Engineer: The site's lone aromatic residue is a phenylalanine, on a strand of the molybdopterin synthase sulfur carrier subunit from Desulfitibacter.

This target's sequence is: MSKARIKIKFFAVTAIEVGAKEKILTVSKDLNEALKEIEKIINWPLKSNLEKNRICLMLNGRAVKMPIEKRALVDGDVMALIPIMGGG

The starting antibody Fv is: VH: QVQLVESGGGLIQPGGSLRLSCAASGFTLSEYFMSWVRQAPGKGLEWVSVILPLGQTEYADSVKGRFTISRDNSKNTLYLQMNSLRAEDTAVYYCARHGFMPSGLGYWGQGTLVTVSS VL: QSALTQPPSASGSPGQSVTISCTGTSSEIGDDNVVSWYQQHPGKAPKLMIYEDSNRASGVPDRFSGSKSGNTASLTVSGLQAEDEADYYCSSYSFYTFIQVFGGGTKLTVL

Modelled complex:
């Protein structure tokens, strides 16, 4: 299965809970599968927090919305997890 | 191609109201952090407000309670409603899209001038 | 209205290096804030040069570099050229509050 080498960055309380400010990961090019893989690697409830509007997940500056659209990741893509609204 | 075009500036008396518009093209406005930044003539940049993709808004203390940032996603347009205008609100107002990692203001319009004078 | 502290002016000769400082409190420039730098030529909108302390924006020459140490960020312009003469602004951005604070600006003169 095709993989992409991406960077994911964590900000504010998310960085504390994950225990890192960034990680470089090789994950599926399919965004939905990549998010499952990332969730396992960082051991943090990424999809739940995204569904509950507790984080804003940005891909190259563009917000990723639920339901997860079909999208291919490419090498060098950058994700950011940004906590919002006190966990809204 | 990303483009931002501000409009709605003009001359207004103190206490008046204006609504600024920022027409966006080349991207979906509601997917990005969007800010207003102003610059008084001969002065520096001052951040005014931001709206996040999920609709959260934040304001500089100097405008809080008087200005409201909003958007109309069907028109791909950002707004700044400015009420109770003061002479110190005189500035060129820029619309800006946050850039990569949504830090930094990567794309700017050319600005619209608001003059508040009696 | 808080503002980050920048020197009001800086100068250098063509080919030299100039460093512009940007200082804030620990809540303005620290571990939970990121610094950006903007260049503004007269009559033009600002242009993003550096984001997240040290990353060059797309199309920005590598003679522009940024750094942050403690509560001070720095923009260094090496190999100074005539077109680098402009106003430069730093800003800090908090991912906790989403508040952005600009510095007062530095007029860079190329001698």
């Amino acid at each position: 299965m095709s993989k992409a080498r991406i960077k994911i960055k964590f900000f504010a309380v998310t960085a504390i809970e994950v225990g890192a400010k960034e990680k470089i990961l090789t994950v599926s090019k399919d965004l939905n599968e990549a998010l499952k893989e990332i969730e396992k690697i960082i051991n943090w409830p990424l999809k739940s927090n995204l569904e509950k509007n507790r984080i804003c997940l940005m891909l190259n500056g563009r917000a990723v919305k639920m339901p997860i659209e079909k999208r291919a990741l490419v090498d060098g893509d950058v994700m950011a997890l940004i906590p919002i609204m006190g966990g809204g | 191609q990303v483009q931002l075009v501000e409009s709605g500036g003009g001359l207004i008396q103190p206490g008046g109201s204006l609504r600024l518009s920022c027409a966006a093209s080349g991207f979906t406005l509601s997917e990005y952090f969007m800010s207003w930044v102003r610059q008084a003539p001969g002065k520096g940049l001052e951040w005014v407000s931001v709206i996040l993709p999920l609709g959260q808004t934040e304001y500089a203390d100097s405008v809080k309670g008087r200005f409201t940032i909003s958007r109309d996603n069907s028109k791909n347009t950002l707004y700044l409603q400015m009420n109770s205008l003061r002479a110190e609100d005189t500035a060129v107002y820029y619309c800006a899209r946050h850039g990569f990692m949504p830090s930094g203001l990567g794309y700017w319009g050319q600005g619209t001038l608001v003059t508040v004078s009696s | 209205q808080s503002a980050l502290t920048q020197p009001p002016s800086a100068s250098g000769s063509p080919g030299q290096s100039v460093t512009i400082s940007c200082t804030g409190t620990s809540s303005e420039i620290g571990d939970d804030n990121v610094v950006s730098w903007y260049q503004q030529h007269p009559g033009k909108a600002p242009k993003l040069m550096i984001y997240e302390d040290s990353n060059r924006a797309s199309g920005v020459p590598d003679r522009f570099s940024g750094s942050k140490s403690g509560n001070t960020a720095s923009l260094t312009v090496s190999g100074l050229q005539a077109e680098d003469e402009a106003d430069y602004y730093c800003s800090s951005y908090s991912f906790y509050t989403f508040i952005q604070v600009f510095g007062g600006g530095t007029k860079l003169t190329v001698l």

Analyst: Every structure and outcome here is computed, with no lab measurement. That phenylalanine is Phe11. Numbering runs sequentially along each chain, and residues without VH or VL are the target's.

Engineer: Assume VH Y32R/P53L is introduced. Is binding predicted to drop?

Analyst: Yes, sharply. VH Tyr32 lies against Gly61 and Arg62, and VH Pro53 against Cys56, Met58 and Ala63. The variant has no reliable pose. Arginine may repel Arg62, or leucine may crowd proline's niche.

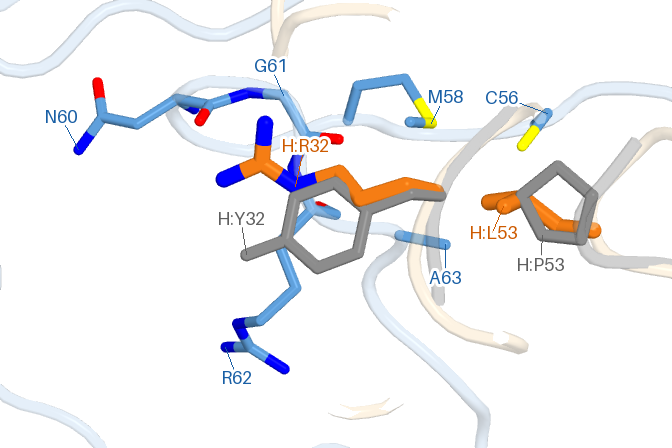
VH Y32R/P53L overlaid on the earlier pose near Met58 and Arg62, with old side chains gray, new ones orange and target residues blue. These views use one predicted model apiece and draw its polar contacts as dashes; a bond that most other predictions lack is treated as absent in the text.

Engineer: Is VH P102L with VL F98I predicted to bind worse than the working design?

Analyst: Yes, far worse, with no dependable placement. VH Pro102 covers Met58 and Ile82, and VL Phe98 covers Ile82 and Ile84. Both mutations reshape this hydrophobic patch, so neither can be singled out.

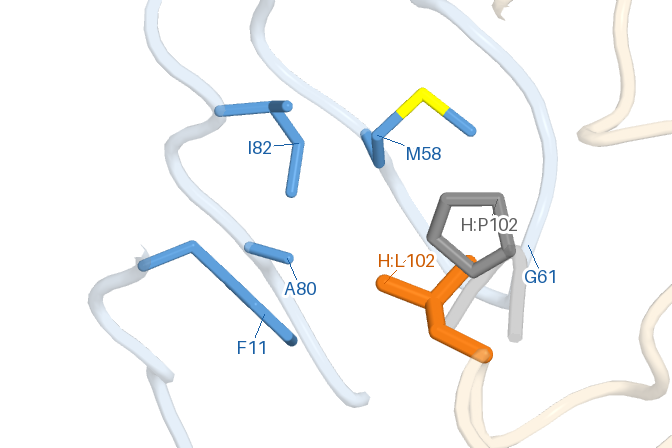
VH P102L beside Phe11, Met58 and Ile82.

Engineer: Does VH P53L with VL D31G weaken or strengthen the predicted grip?

Analyst: It weakens it greatly, leaving the pose uncertain. VL Asp31 hydrogen-bonds to Lys21 through its backbone, which glycine could loosen. VH P53L recurs, making crowding near Cys56 a suspect.

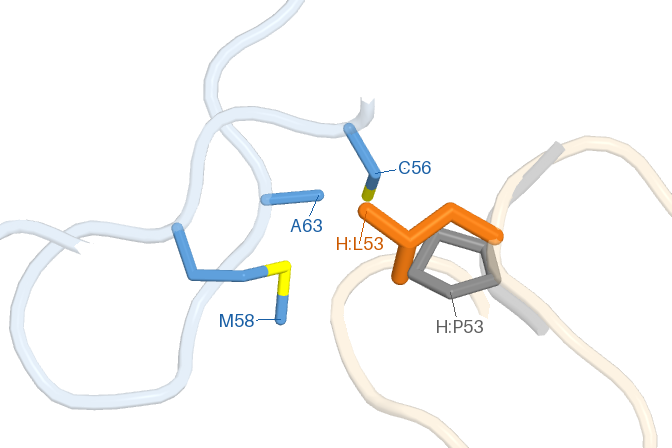
VH P53L overlaid on the earlier pose by Cys56, Met58 and Ala63.

Engineer: Suppose VH E31L with VL E52R. Does predicted binding fall?

Analyst: Yes, steeply, and no convincing pose remains. VH Glu31 forms a salt bridge with Arg62, and VL Glu52 with Lys9. Leucine removes one negative charge and arginine reverses the other, probably a poor match for these basic residues.

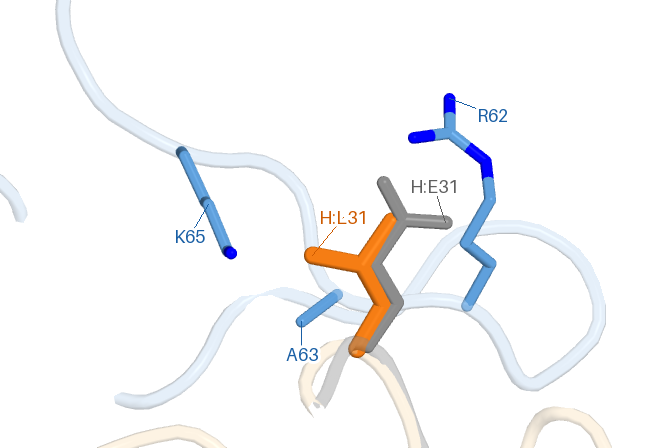
VH E31L overlaid on the earlier pose by Arg62 and Ala63.

Engineer: Is VH F33V/P102N expected to be the poorer binder?

Analyst: Yes, by far, with its position unresolved. Both original residues rest on Met58. Valine has less reach, and asparagine brings a polar amide to a greasy surface, so either could spoil the packing.

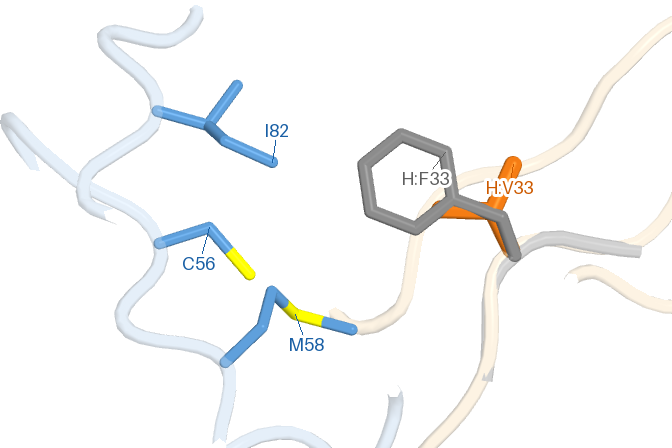
VH F33V overlaid on the earlier pose near Met58 and Ile82.

Engineer: Does VH F100W with VL F95G loosen or tighten the modelled hold?

Analyst: It loosens it greatly, and the docking becomes unreliable. VH Phe100 meets Asn60 and Val78, where tryptophan may be too bulky. Glycine removes the VL Phe95 ring that covers Phe11 and Ile82.

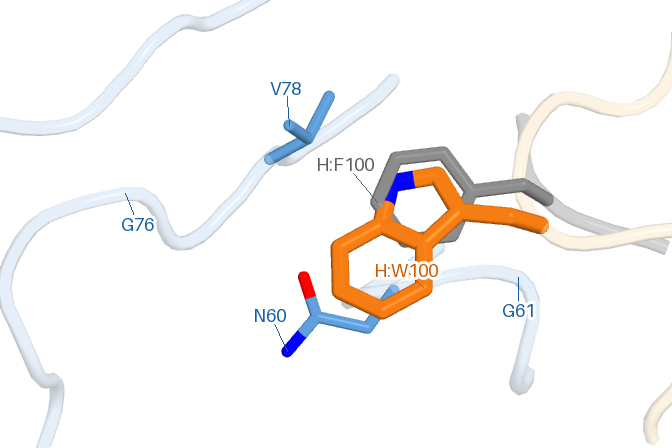
VH F100W beside Asn60 and Val78.

Engineer: Assume VH S30Y/P53Q. Is affinity predicted to drop?

Analyst: Yes, heavily, without a trustworthy pose. VH Ser30 only grazes Lys65, while glutamine puts a longer, polar chain in the VH Pro53 niche. That niche plausibly needs something compact, though each replacement comes with another mutation.

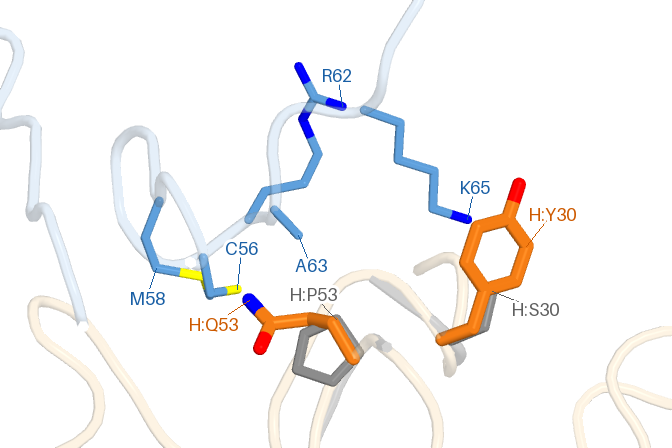
VH S30Y/P53Q overlaid on the earlier pose near Cys56, Met58 and Lys65.

Engineer: Is VH L52E with VL F95V predicted to trail the working design?

Analyst: Yes, widely, and it cannot be placed with confidence. VH Leu52 brushes Ile84, so glutamate may strand a charge beside a hydrophobic residue. Valine probably cannot span Phe11 and Ile82 as VL Phe95 does.

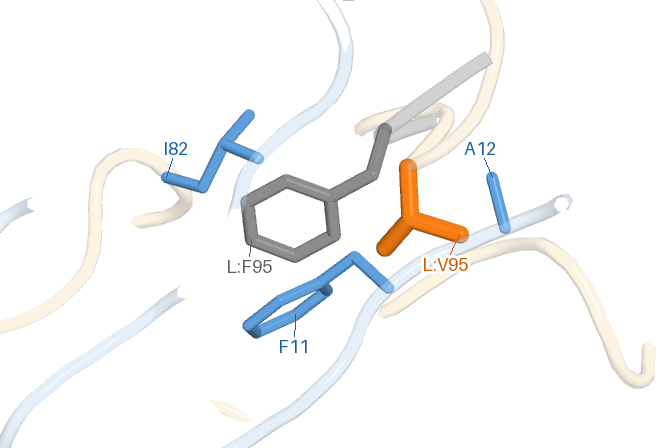
VL F95V beside Phe11 and Ile82.

Engineer: Does VH P102L with VL Q100M weaken or strengthen predicted binding?

Analyst: It strengthens it, and this becomes the working design. VH Leu102 keeps Met58, gives up Ile82 and reaches Phe11 and Gly61. VL position 100 has no lasting target contact before or after. Elsewhere, VL Asp32 gains a salt bridge with Lys21, while VH Gln56 loses its hydrogen bond to Met85. Leucine is evidently tolerable here, so the earlier loss with VH P102L may reflect VL F98I.

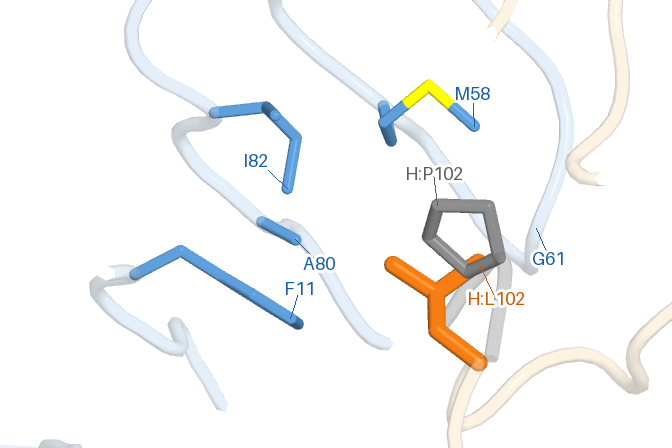
VH P102L among Phe11, Met58 and Gly61.

Engineer: Suppose VH F33Y with VL F98P. Does computed binding decline?

Analyst: Yes, sharply, leaving no credible pose. VH Phe33 now contacts Met58 and Ile82, and VL Phe98 contacts Phe11 and Ile82. Tyrosine may bury a hydroxyl, while proline removes a ring and constrains the loop.

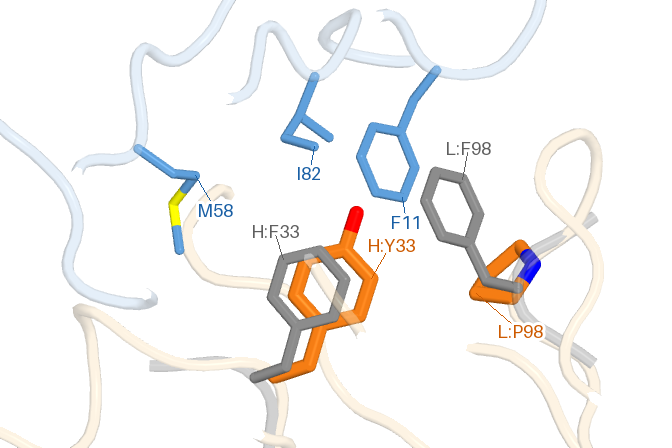
VH F33Y and VL F98P overlaid on the earlier pose near Phe11, Met58 and Ile82.

Engineer: Is VH L102I with VL Y93H worse in the predictions?

Analyst: Yes, much worse. Isoleucine keeps Met58 and Gly61 but trades Phe11 for Ile82. Histidine loses the faint touch of VL Tyr93 on Phe11, and VL Phe98 leaves Phe11 too. Uncovering that ring may be the cost.

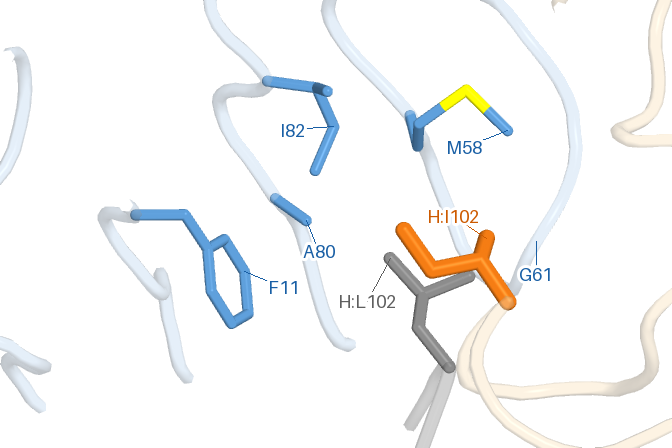
VH L102I among Phe11, Met58 and Ile82.

Engineer: Does VH L102P with VL I99K weaken or strengthen the expected grip?

Analyst: It strengthens it, and both carry forward. The restored proline leaves Phe11 and Gly61 and only skims Met58 and Ile82. VL position 99 stays clear of the target. VH Pro53 regains Cys56, VH Met101 regains Lys9, and VL Glu52 escapes the like-charged Glu22, though the Lys21 salt bridge goes. This design differs from the start only by VL I99K/Q100M, suggesting an indirect benefit, perhaps through loop shape.

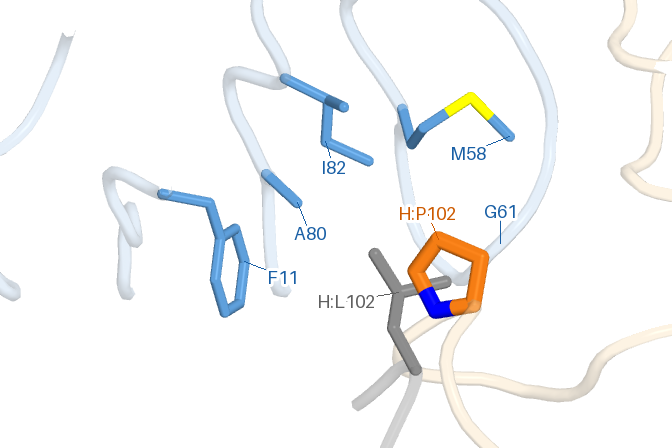
VH L102P near Phe11, Met58 and Ile82.

Engineer: Assume VH Q56N with VL V34F. Is binding predicted to drop?

Analyst: No, it is predicted to rise, and both join the working design. VH position 56 stays peripheral, brushing Ile84 and now Gly87 instead of Met85. VL Val34 makes no sustained contact, whereas phenylalanine reaches Phe11. That aromatic packing is the likelier contributor, though it isn't tested alone.

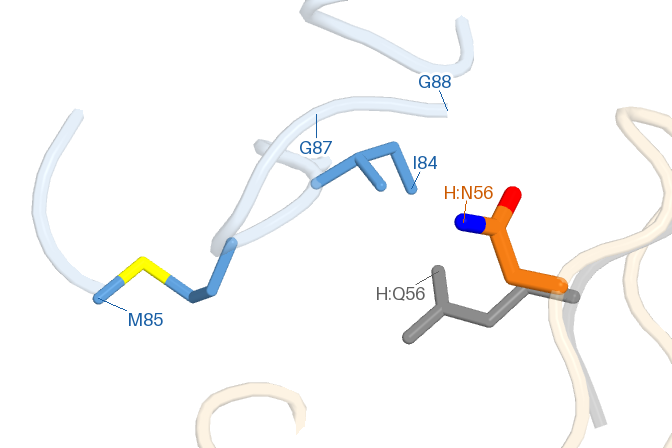
VH Q56N near Ile84, Met85 and Gly87.

Engineer: Is VH Y32L/F33W predicted to bind less well?

Analyst: Yes, far less, with no settled pose. Leucine removes the flat ring against Gly61 and Arg62, and tryptophan may overfill the space over Met58 and Ile82.

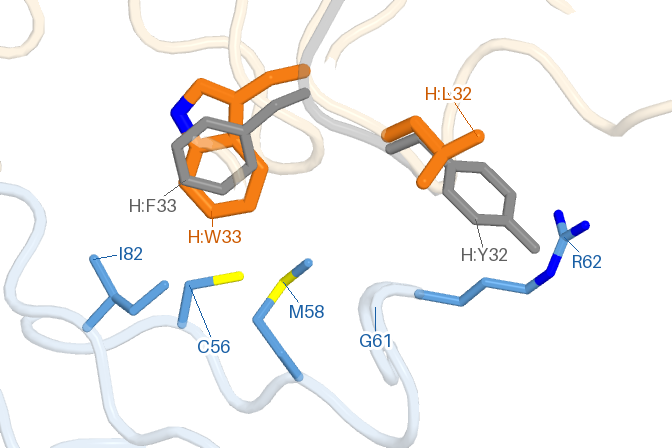
VH Y32L/F33W near Met58, Arg62 and Ile82.

Engineer: Does VH L105A with VL Y96S loosen or tighten the predicted hold?

Analyst: It loosens it greatly. VL Tyr96 lies on Ala12, whereas serine merely grazes Met85. VH position 105 is off the interface either way. VL Phe98 picks up Pro83, Ile84 and Met85, but VH Phe100 loses a backbone hydrogen bond to Gly61 and VH Met101 leaves Val78, suggesting a shifted fit.

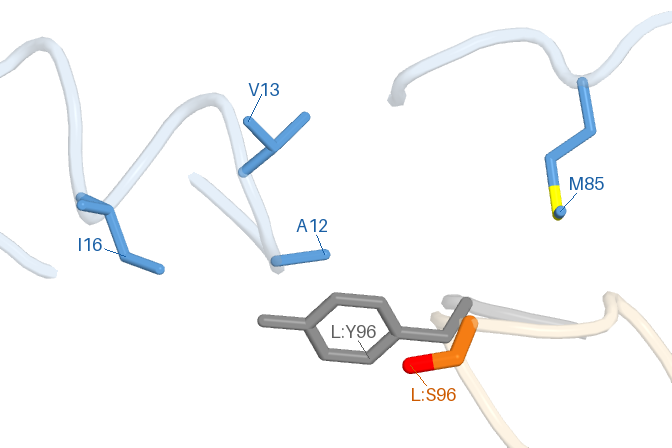
VL Y96S near Ala12 and Met85.

Engineer: Suppose VH F33I/F100Y. Does predicted affinity fall?

Analyst: Yes, steeply. Isoleucine keeps Met58 but misses Ile82. Tyrosine keeps Asn60 and Val78 but loses the backbone bond to Gly61, and VH Met101 slips off Phe11. Even modest swaps seem to unsettle this packing.

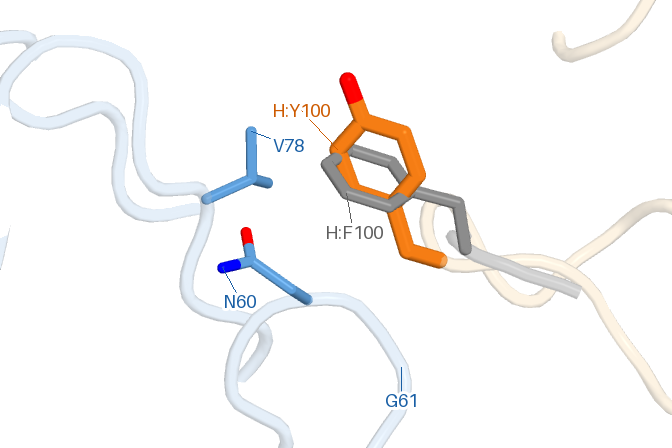
VH F100Y beside Asn60, Gly61 and Val78.

Engineer: Which design is best overall?

Analyst: The one with VH Q56N and VL V34F/I99K/Q100M. It is predicted to bind far better than the start, with a confidently modelled interface.

Its sequence is: VH: QVQLVESGGGLIQPGGSLRLSCAASGFTLSEYFMSWVRQAPGKGLEWVSVILPLGNTEYADSVKGRFTISRDNSKNTLYLQMNSLRAEDTAVYYCARHGFMPSGLGYWGQGTLVTVSS VL: QSALTQPPSASGSPGQSVTISCTGTSSEIGDDNFVSWYQQHPGKAPKLMIYEDSNRASGVPDRFSGSKSGNTASLTVSGLQAEDEADYYCSSYSFYTFKMVFGGGTKLTVL

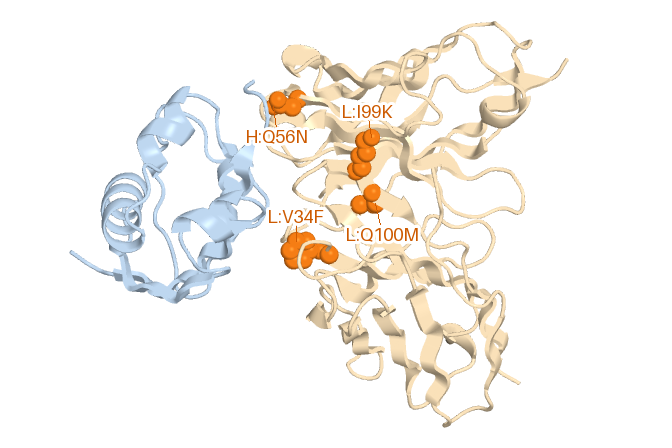
The final complex, with the target pale blue, the binder pale orange and side chains differing from the start as orange spheres.

Engineer: What does this target want from a binder?

Analyst: The predictions favor close hydrophobic cover of Phe11, Met58 and Ile82, supplied by phenylalanines at VH 33 and VL 34, 95 and 98, along with VH Met101. They favor compact proline at VH 53, and proline or leucine at VH 102. Around that core, they favor rings at VH Tyr32, VH Phe100 and VL Tyr96, and the acids VH Glu31 and VL Glu52 facing Arg62 and Lys9.

Because mutations come in pairs, these preferences are inferences. The predictions argue against shrinking or enlarging the contact rings, putting polar groups on the hydrophobic patch, lengthening VH 53, or placing positive charge opposite the basic residues.